# Designing a nanobody against a bacterial EndoU nuclease domain

The target is a bacterial EndoU nuclease domain-containing protein.

Target sequence: MKKRAQNTSNQGNRKYRIDYDHVIGGDENSQGKVTGGHSLLRGDVRIVKKIGNPAKNGVYRASIEVKKKDGTWQAKTSNGGVNTMFPESWDEARIIDEINSAWENRKDVKGRDNNMWQGISKSGVVIRGYKSPRITAYPVYENR

Starting nanobody, numbered sequentially along the chain: EVQLVESGGGLVQAGGSLRLSCVASGISSSLLYMAWYRQPPGNERDWVATIRNRRAYYADSVKGRFTVSRDNAKNTLYLQMNSLEPEDTATYYCWDIWNSIWGQGTLVTVSS

Predicted structure:
């Protein structure tokens, strides 16, 4: 799938040690469970059902499936089956740029283990993620 | 509670200028994390500009033409729009990111 390898063309946008591929296209953990996958752009994530209305900034929620290495699709079940998604209008370069801008303005999220970060991106989207074992990112859905 | 009221929209010829205002009211408004979005007719809201921690950021389509600023004494966020183009036609919304409050919008129409 040569389109997934296009990430080399975006190397300038990949400023930080954030797992952008996991974030955008998803992947599998060591137990074979699918993780990440906050965008449809790479064709490795598909919507099962959209959940509620998109927020006014474009962030939305869905139940999703992620394509595994063996070509089969597995439902993502974490967070009660609710996955947040970057706005559909954002291309990969925009997603990466927004993540970077949130990371540059990040703070630690207090709690058990102190393993999370959060920042406000340049368009105002709240982005949160884990710091270890790898740096992840996902948009926060806010429809107040 | 925070409320945002936009004003300053109207009809303007291409090449012209407008200044939009967003007046914040309520006890908790800080104007530290504020944005402008716009919604062209028949389209979704698009990001225009942000003030975040005293820095301004702009969508590529408006860089060099639009300037976001604020007047804390008046609790007002401004959007100065110069060299307007028909593609700038939209309802413009002010957004208090910290409180997650949107204004009601002000319509800008740019005629050729």
């Amino acid at each position: 799938m040569k389109k997934r390898a296009q990430n080399t063309s975006n190397q300038g946008n990949r400023k930080y040690r954030i797992d952008y591929d996991h974030v955008i296209g998803g992947d599998e953990n060591s137990q074979g469970k699918v993780t990440g996958g906050h965008s449809l752009l790479r064709g490795d994530v598909r919507i099962v059902k959209k959940i509620g209305n998109p927020a006014k900034n474009g962030v939305y929620r869905a139940s999703i499936e992620v394509k595994k290495k063996d070509g089969t699709w597995q439902a993502k079940t974490s967070n009660g089956g609710v996955n947040t998604m970057f706005p559909e209008s954002w291309d990969e370069a925009r997603i990466i740029d927004e993540i970077n801008s949130a990371w540059e303005n990040r703070k630690d999220v207090k709690g058990r283990d102190n393993n999370m970060w959060q920042g406000i991106s340049k368009s105002g989207v709240v982005i949160r993620g884990y710091k270890s074992p790898r740096i992840t990112a996902y948009p926060v859905y806010e429809n107040r | 509670e925070v409320q945002l009221v936009e004003s300053g929209g109207g009809l303007v010829q291409a090449g012209g200028s407008l200044r939009l205002s967003c007046v914040a009211s309520g006890i908790s408004s800080s104007l530290l994390y504020m944005a402008w979005y716009r919604q062209p007719p028949g389209n979704e809201r698009d990001w225009v500009a942000t003030i975040r921690n005293r820095r301004a950021y702009y969508a590529d389509s408006v860089k060099g033409r639009f300037t976001v600023s604020r007047d804390n004494a008046k609790n007002t966020l401004y959007l100065q729009m110069n060299s307007l183009e028909p593609e700038d036609t939209a309802t413009y919304y002010c957004w208090d990111i910290w409180n997650s409050i949107w204004g009601q919008g002000t319509l800008v129409t740019v005629s050729s």

All structures and outcomes here come from computer predictions and their interface scores, with nothing measured by experiment.

## 1. R52Y/Y57I

Q: In the nanobody's CDR2, Arg52 hydrogen-bonds to the backbone of target Ser101 and Ile120 and rests against Asn105 and Ile120. Tyr57 lies against target Lys122. What happens with R52Y/Y57I?

A: By the score, this candidate is far inferior to the starting design. It has no reliable predicted placement, so its contacts are unknown. Tyrosine probably cannot reproduce arginine's bonds to two separate stretches of backbone, although either mutation could be responsible.

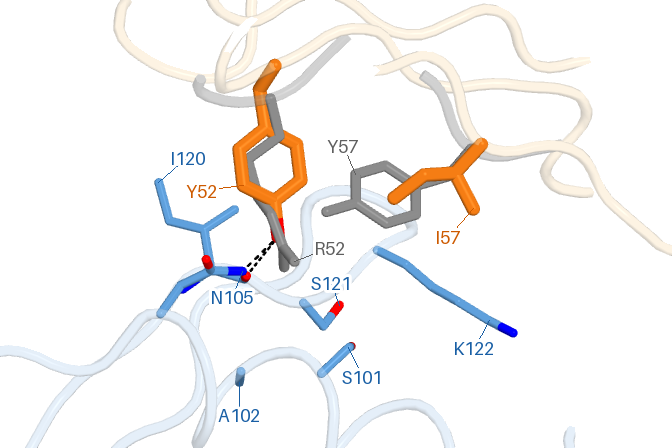
R52Y/Y57I near target Ser101, Asn105, Ile120 and Lys122, with old side chains in gray, new ones in orange and target residues in blue. In every panel, a dashed line is a polar contact in that particular model; the text counts only contacts that most of the models share.

## 2. Y33R/R52H

Q: Tyr33, in CDR1, sits against target Ile120, which the binder's Arg52 also touches. How does Y33R/R52H compare with the starting design?

A: It is far inferior, and the prediction cannot settle on a binding mode. The pair puts a charge beside a hydrophobic target residue and shortens the side chain that reached the target's backbone. Both could plausibly hurt.

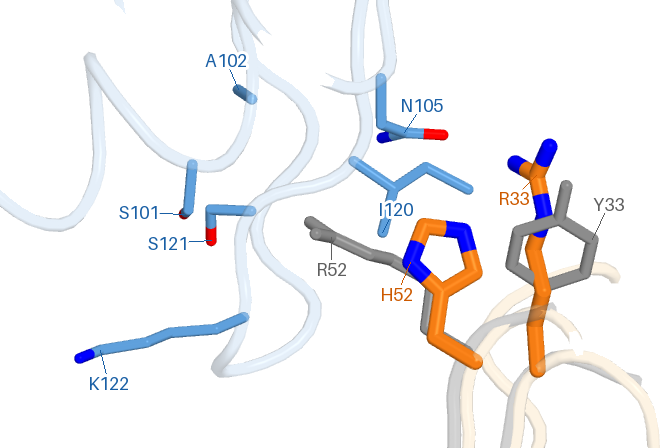
Y33R/R52H laid onto the earlier design's pose, near target Ser101, Asn105 and Ile120.

## 3. T50W

Q: Thr50, in CDR2, touches target Lys122 and hydrogen-bonds to its backbone. What does the much larger side chain of T50W do?

A: The score rates it far inferior, with no dependable model of the complex. Tryptophan lacks threonine's hydroxyl and needs much more room, so it probably disturbs a close fit against the target's loop.

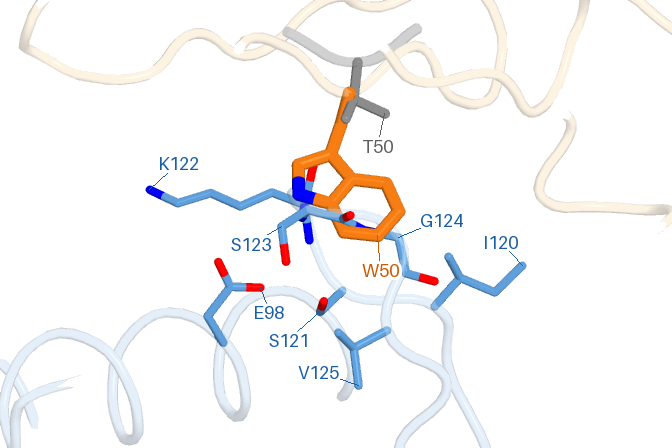
T50W laid onto the earlier design's pose, beside target Ser121, Lys122 and Ser123.

## 4. I97L

Q: Ile97, in CDR3, nestles against target Ile120 and Gly124. I97L keeps its size and hydrophobicity but moves the branch point. How does the candidate fare?

A: It is far inferior by the score, and where it would sit on the target is uncertain. Since this is the only mutation, the position appears sensitive to shape. Glycine has no side chain, so a partner can come close to its backbone, where there may be little slack.

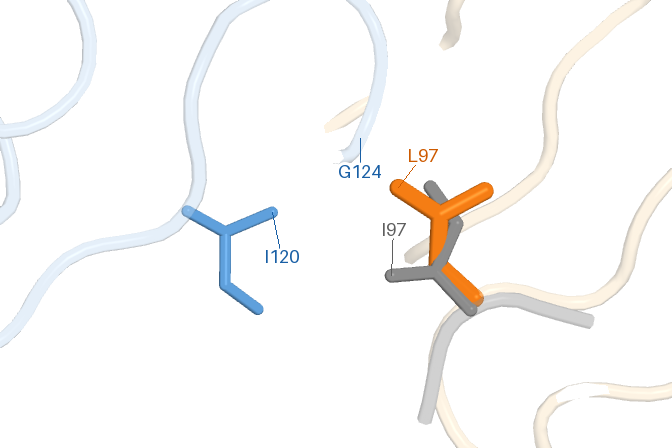
I97L beside target Ile120 and Gly124.

## 5. Y57R/I97F

Q: Y57R/I97F replaces the binder's ring beside target Lys122 with a positive charge and introduces a ring at the contact with Ile120 and Gly124. What is the result?

A: This pair is far inferior to the starting design and yields no trustworthy docked structure. Arginine may repel the target's lysine, and phenylalanine may be too bulky for the space isoleucine fills. Their effects cannot be separated.

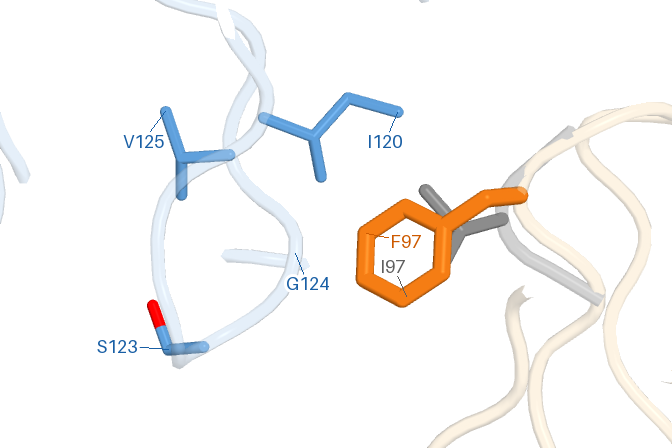
I97F laid onto the earlier design's pose, near target Ile120 and Gly124.

## 6. T50S

Q: The binder's Thr50 both touches and hydrogen-bonds to target Lys122. What happens when T50S keeps the hydroxyl and removes a methyl group?

A: The candidate comes out far inferior, without a credible placement. A hydroxyl alone evidently does not suffice. Taken with T50W, this suggests that threonine's exact shape matters, perhaps because its methyl fills space and helps orient the hydroxyl.

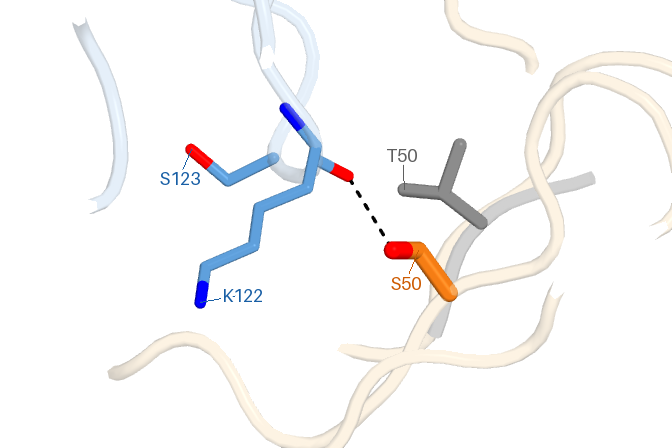
T50S beside target Lys122 and Ser123.

## 7. Y57G/S100T

Q: Ser100, in CDR3, touches Arg144 at the end of the target chain. Y57G/S100T adds a methyl there and removes the binder's ring beside target Lys122. How does it score?

A: Far inferior to the starting design, with the arrangement of the two proteins left unresolved. Glycine offers no side chain to meet the lysine and may loosen CDR2. That is a plausible cause, but threonine could also contribute.

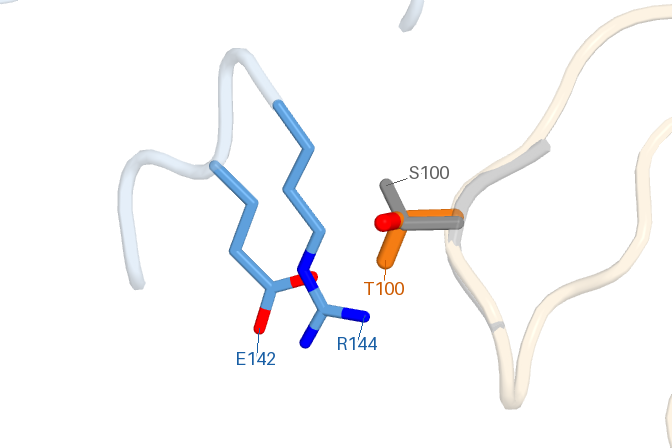
S100T laid onto the earlier design's pose, near target Glu142 and Arg144.

## 8. Y57F/S100P

Q: Y57F/S100P keeps the binder's ring against target Lys122, minus its hydroxyl, and puts proline in place of the serine touching Arg144. Where does this candidate land?

A: It too is far inferior by the score, and no convincing complex emerges. Proline restricts the backbone and removes its amide hydrogen, which could reshape CDR3. The lost tyrosine hydroxyl may matter as well.

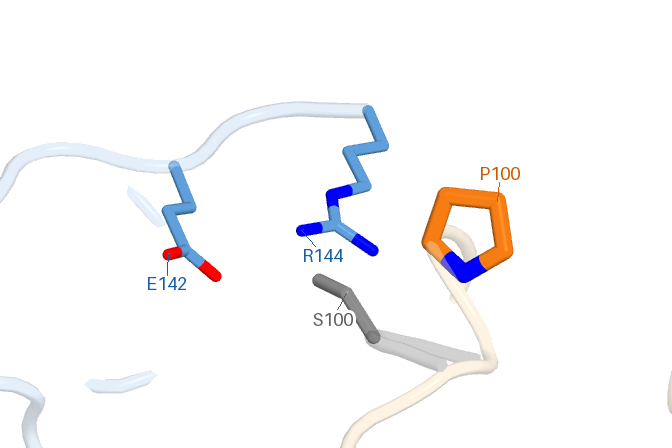
S100P laid onto the earlier design's pose, near target Glu142 and Arg144.

## 9. S100N

Q: S100N swaps the binder's small hydroxyl side chain beside target Arg144 for a somewhat longer amide. What follows?

A: The candidate is superior by the score and becomes the best design so far. Asn100 hydrogen-bonds to the backbone of target Glu142, in place of serine's contact with Arg144. Its extra reach and its ability to donate and accept hydrogen bonds probably suit this tail of the target. S100N is carried forward.

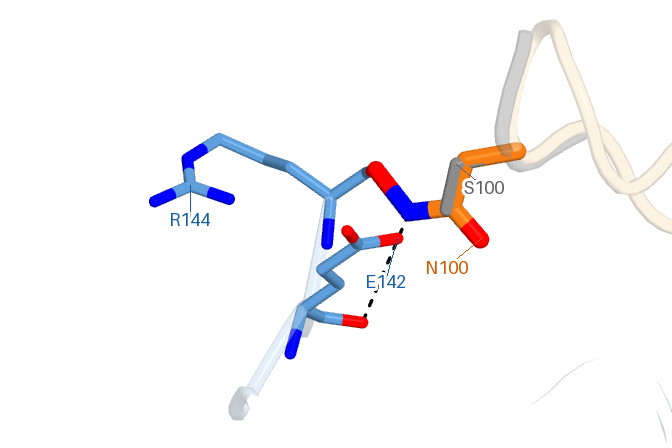
S100N beside target Glu142 and Arg144.

## 10. R52K/N100W

Q: The binder's Arg52 bonds to the backbone of target Ser101 and Ile120, and Asn100 to that of Glu142. What comes of R52K/N100W, which keeps the charge at 52 and puts a large ring at 100?

A: It is far inferior to the best design so far and cannot be placed with confidence. Lysine lacks arginine's broad, flat array of hydrogen-bond donors, while tryptophan gives up the compact amide. Either change could explain the drop.

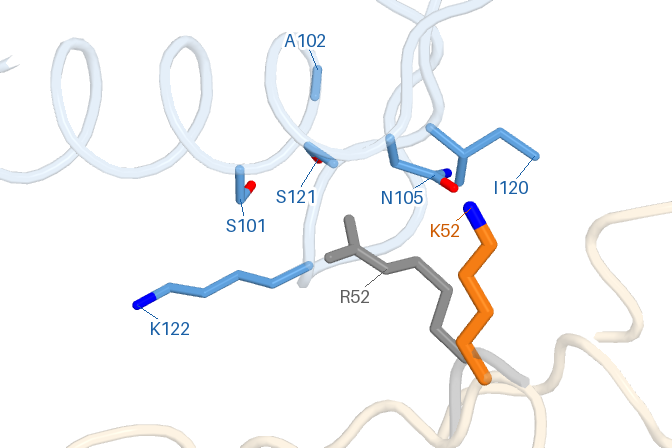
R52K laid onto the earlier design's pose, near target Ser101, Asn105 and Ile120.

## 11. R52N/I97L

Q: R52N/I97L shortens the binder side chain that bridges target Ser101 and Ile120, and reshapes the one against Ile120 and Gly124. How does it perform with Asn100 in place?

A: The score marks it as far inferior, and its position on the target is unclear. I97L alone was already very costly in the starting design, so this says little about asparagine at 52, though it is probably too short to make arginine's bridge.

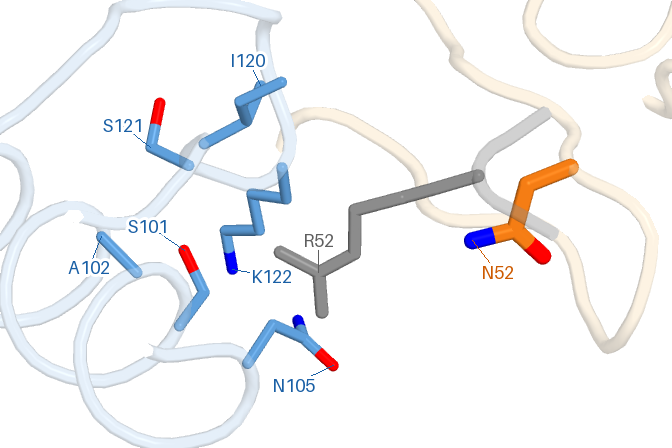
R52N near target Ser101, Asn105 and Ile120.

## 12. L32D/W98L

Q: Leu32, in CDR1, has no consistent contact with the target. Trp98, in CDR3, leans on target Ile120 in the best design so far. What does L32D/W98L bring?

A: This candidate is superior by the score, and both mutations are carried forward with S100N. Asp32 makes no lasting contact either, and Leu98 only grazes Ile120, while the binder's Arg52 gains a contact with target Ser121. A smaller residue at 98 may let its neighbors settle, or aspartate may suit the CDR1 loop. The contacts do not clearly explain the gain, and neither mutation can be credited alone.

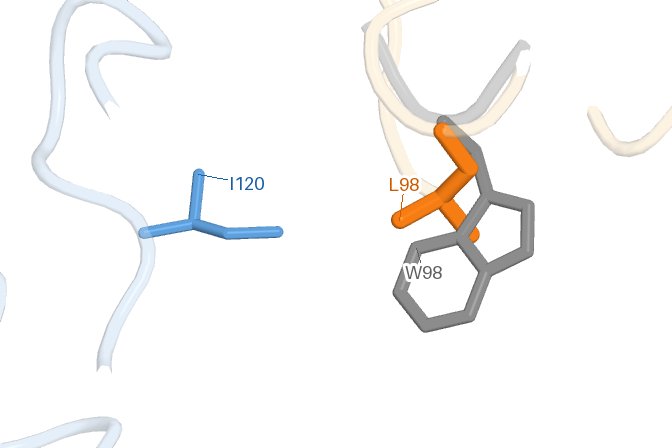
W98L beside target Ile120.

## 13. T50M/I97V

Q: T50M/I97V puts a longer, nonpolar side chain at the binder's contact with target Lys122 and trims a carbon from its contact with Ile120 and Gly124. What is the outcome?

A: The pair is far inferior to the best design so far, with no well-defined binding mode. Methionine has neither threonine's hydroxyl nor its shape, and valine may leave a gap. This fits the earlier sensitivity of both positions, without showing which matters more here.

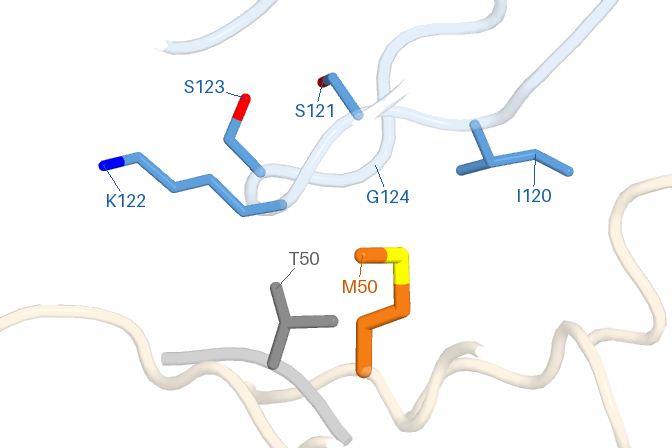
T50M near target Ser121, Lys122 and Ser123.

## 14. Y33D

Q: The binder's Tyr33 rests on target Ile120. How does Y33D, with its short acidic side chain, compare with the best design so far?

A: It is inferior by the score. Asp33 no longer keeps in touch with the target, and the losses spread: Thr50 stops packing against target Lys122, and Arg52 loses both its bond to Ser101 and its contact with Asn105. The ring therefore seems to cover Ile120 and also help position the neighboring CDR2 residues.

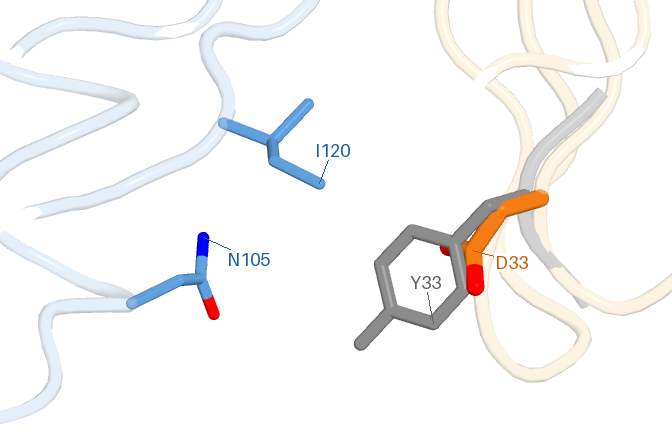
Y33D near target Asn105 and Ile120.

## 15. R52L/Y57L

Q: The binder's Arg52 now bonds to the backbone of target Ser101 and Ile120 and touches Asn105, Ile120 and Ser121, while Tyr57 meets Lys122. What if R52L/Y57L makes both leucine?

A: By the score, the result is far inferior. Leu52 retains only a contact with Ile120, and Leu57 still touches Lys122. The binder's Thr50 loses its packing against Lys122, and its Glu44 comes near target Glu88, a potentially repulsive pairing. The lost backbone bonds are a likely cause, though both mutations may contribute.

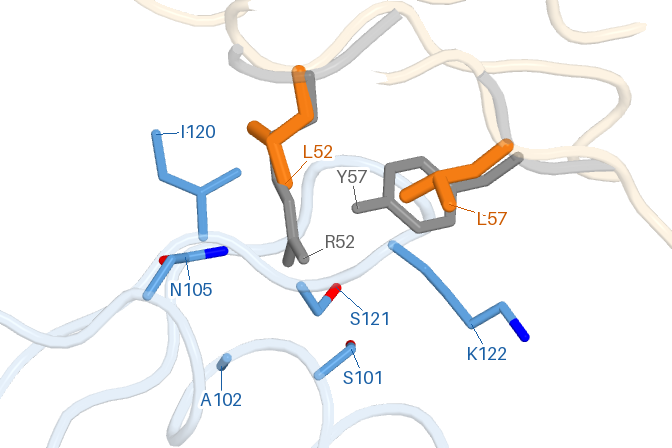
R52L/Y57L near target Ser101, Asn105, Ile120 and Lys122.

## What the predictions favor

The best design overall is candidate 12, carrying L32D/W98L/S100N. It is far superior to the starting design by the score, and its interface is predicted with confidence.

Final sequence: EVQLVESGGGLVQAGGSLRLSCVASGISSSLDYMAWYRQPPGNERDWVATIRNRRAYYADSVKGRFTVSRDNAKNTLYLQMNSLEPEDTATYYCWDILNNIWGQGTLVTVSS

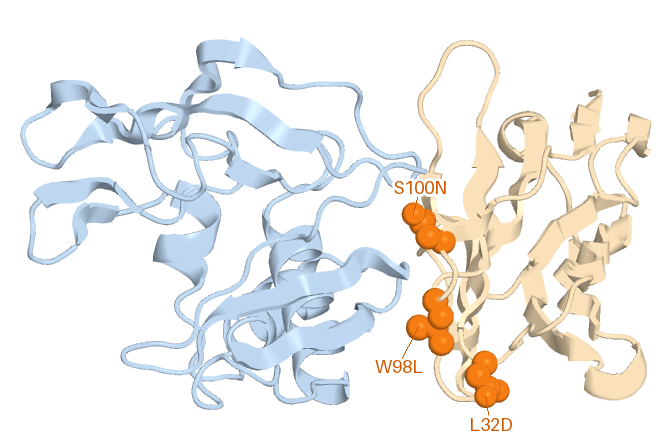
The final complex, with the target in pale blue, the binder in pale orange and the side chains that differ from the start as orange spheres.

The predictions favor a close fit around the target's stretch from Ile120 to Gly124. On the binder, that means compact, hydroxyl-bearing Thr50 at Lys122, the particular shape of Ile97 against Ile120 and Gly124, and the Tyr33 ring on Ile120. Single mutations support all three. Long, hydrogen-donating Arg52 and aromatic Tyr57 also look worth keeping, although they were only ever changed in pairs.

The framework supplies further contacts that were never varied. The binder's Tyr37 and Trp47 meet target Ser123, and its Arg45 and Trp102 meet Lys56, the arginine despite their like charges. Trp95 in CDR3 touches target Asn57 and Gly124.

The predicted gains lie outside this core. A small amide is favored at binder position 100, though its partner varies: it bonds to target Glu142 in candidate 9 but touches Arg144 in the final model. Asp32 and Leu98 are favored as a pair. The changes to avoid are resizing Thr50, reshaping Ile97, replacing the Tyr33 ring with a charge and giving up Arg52's backbone bonds. At 50 and 97, even chemically conservative swaps are predicted to be very costly.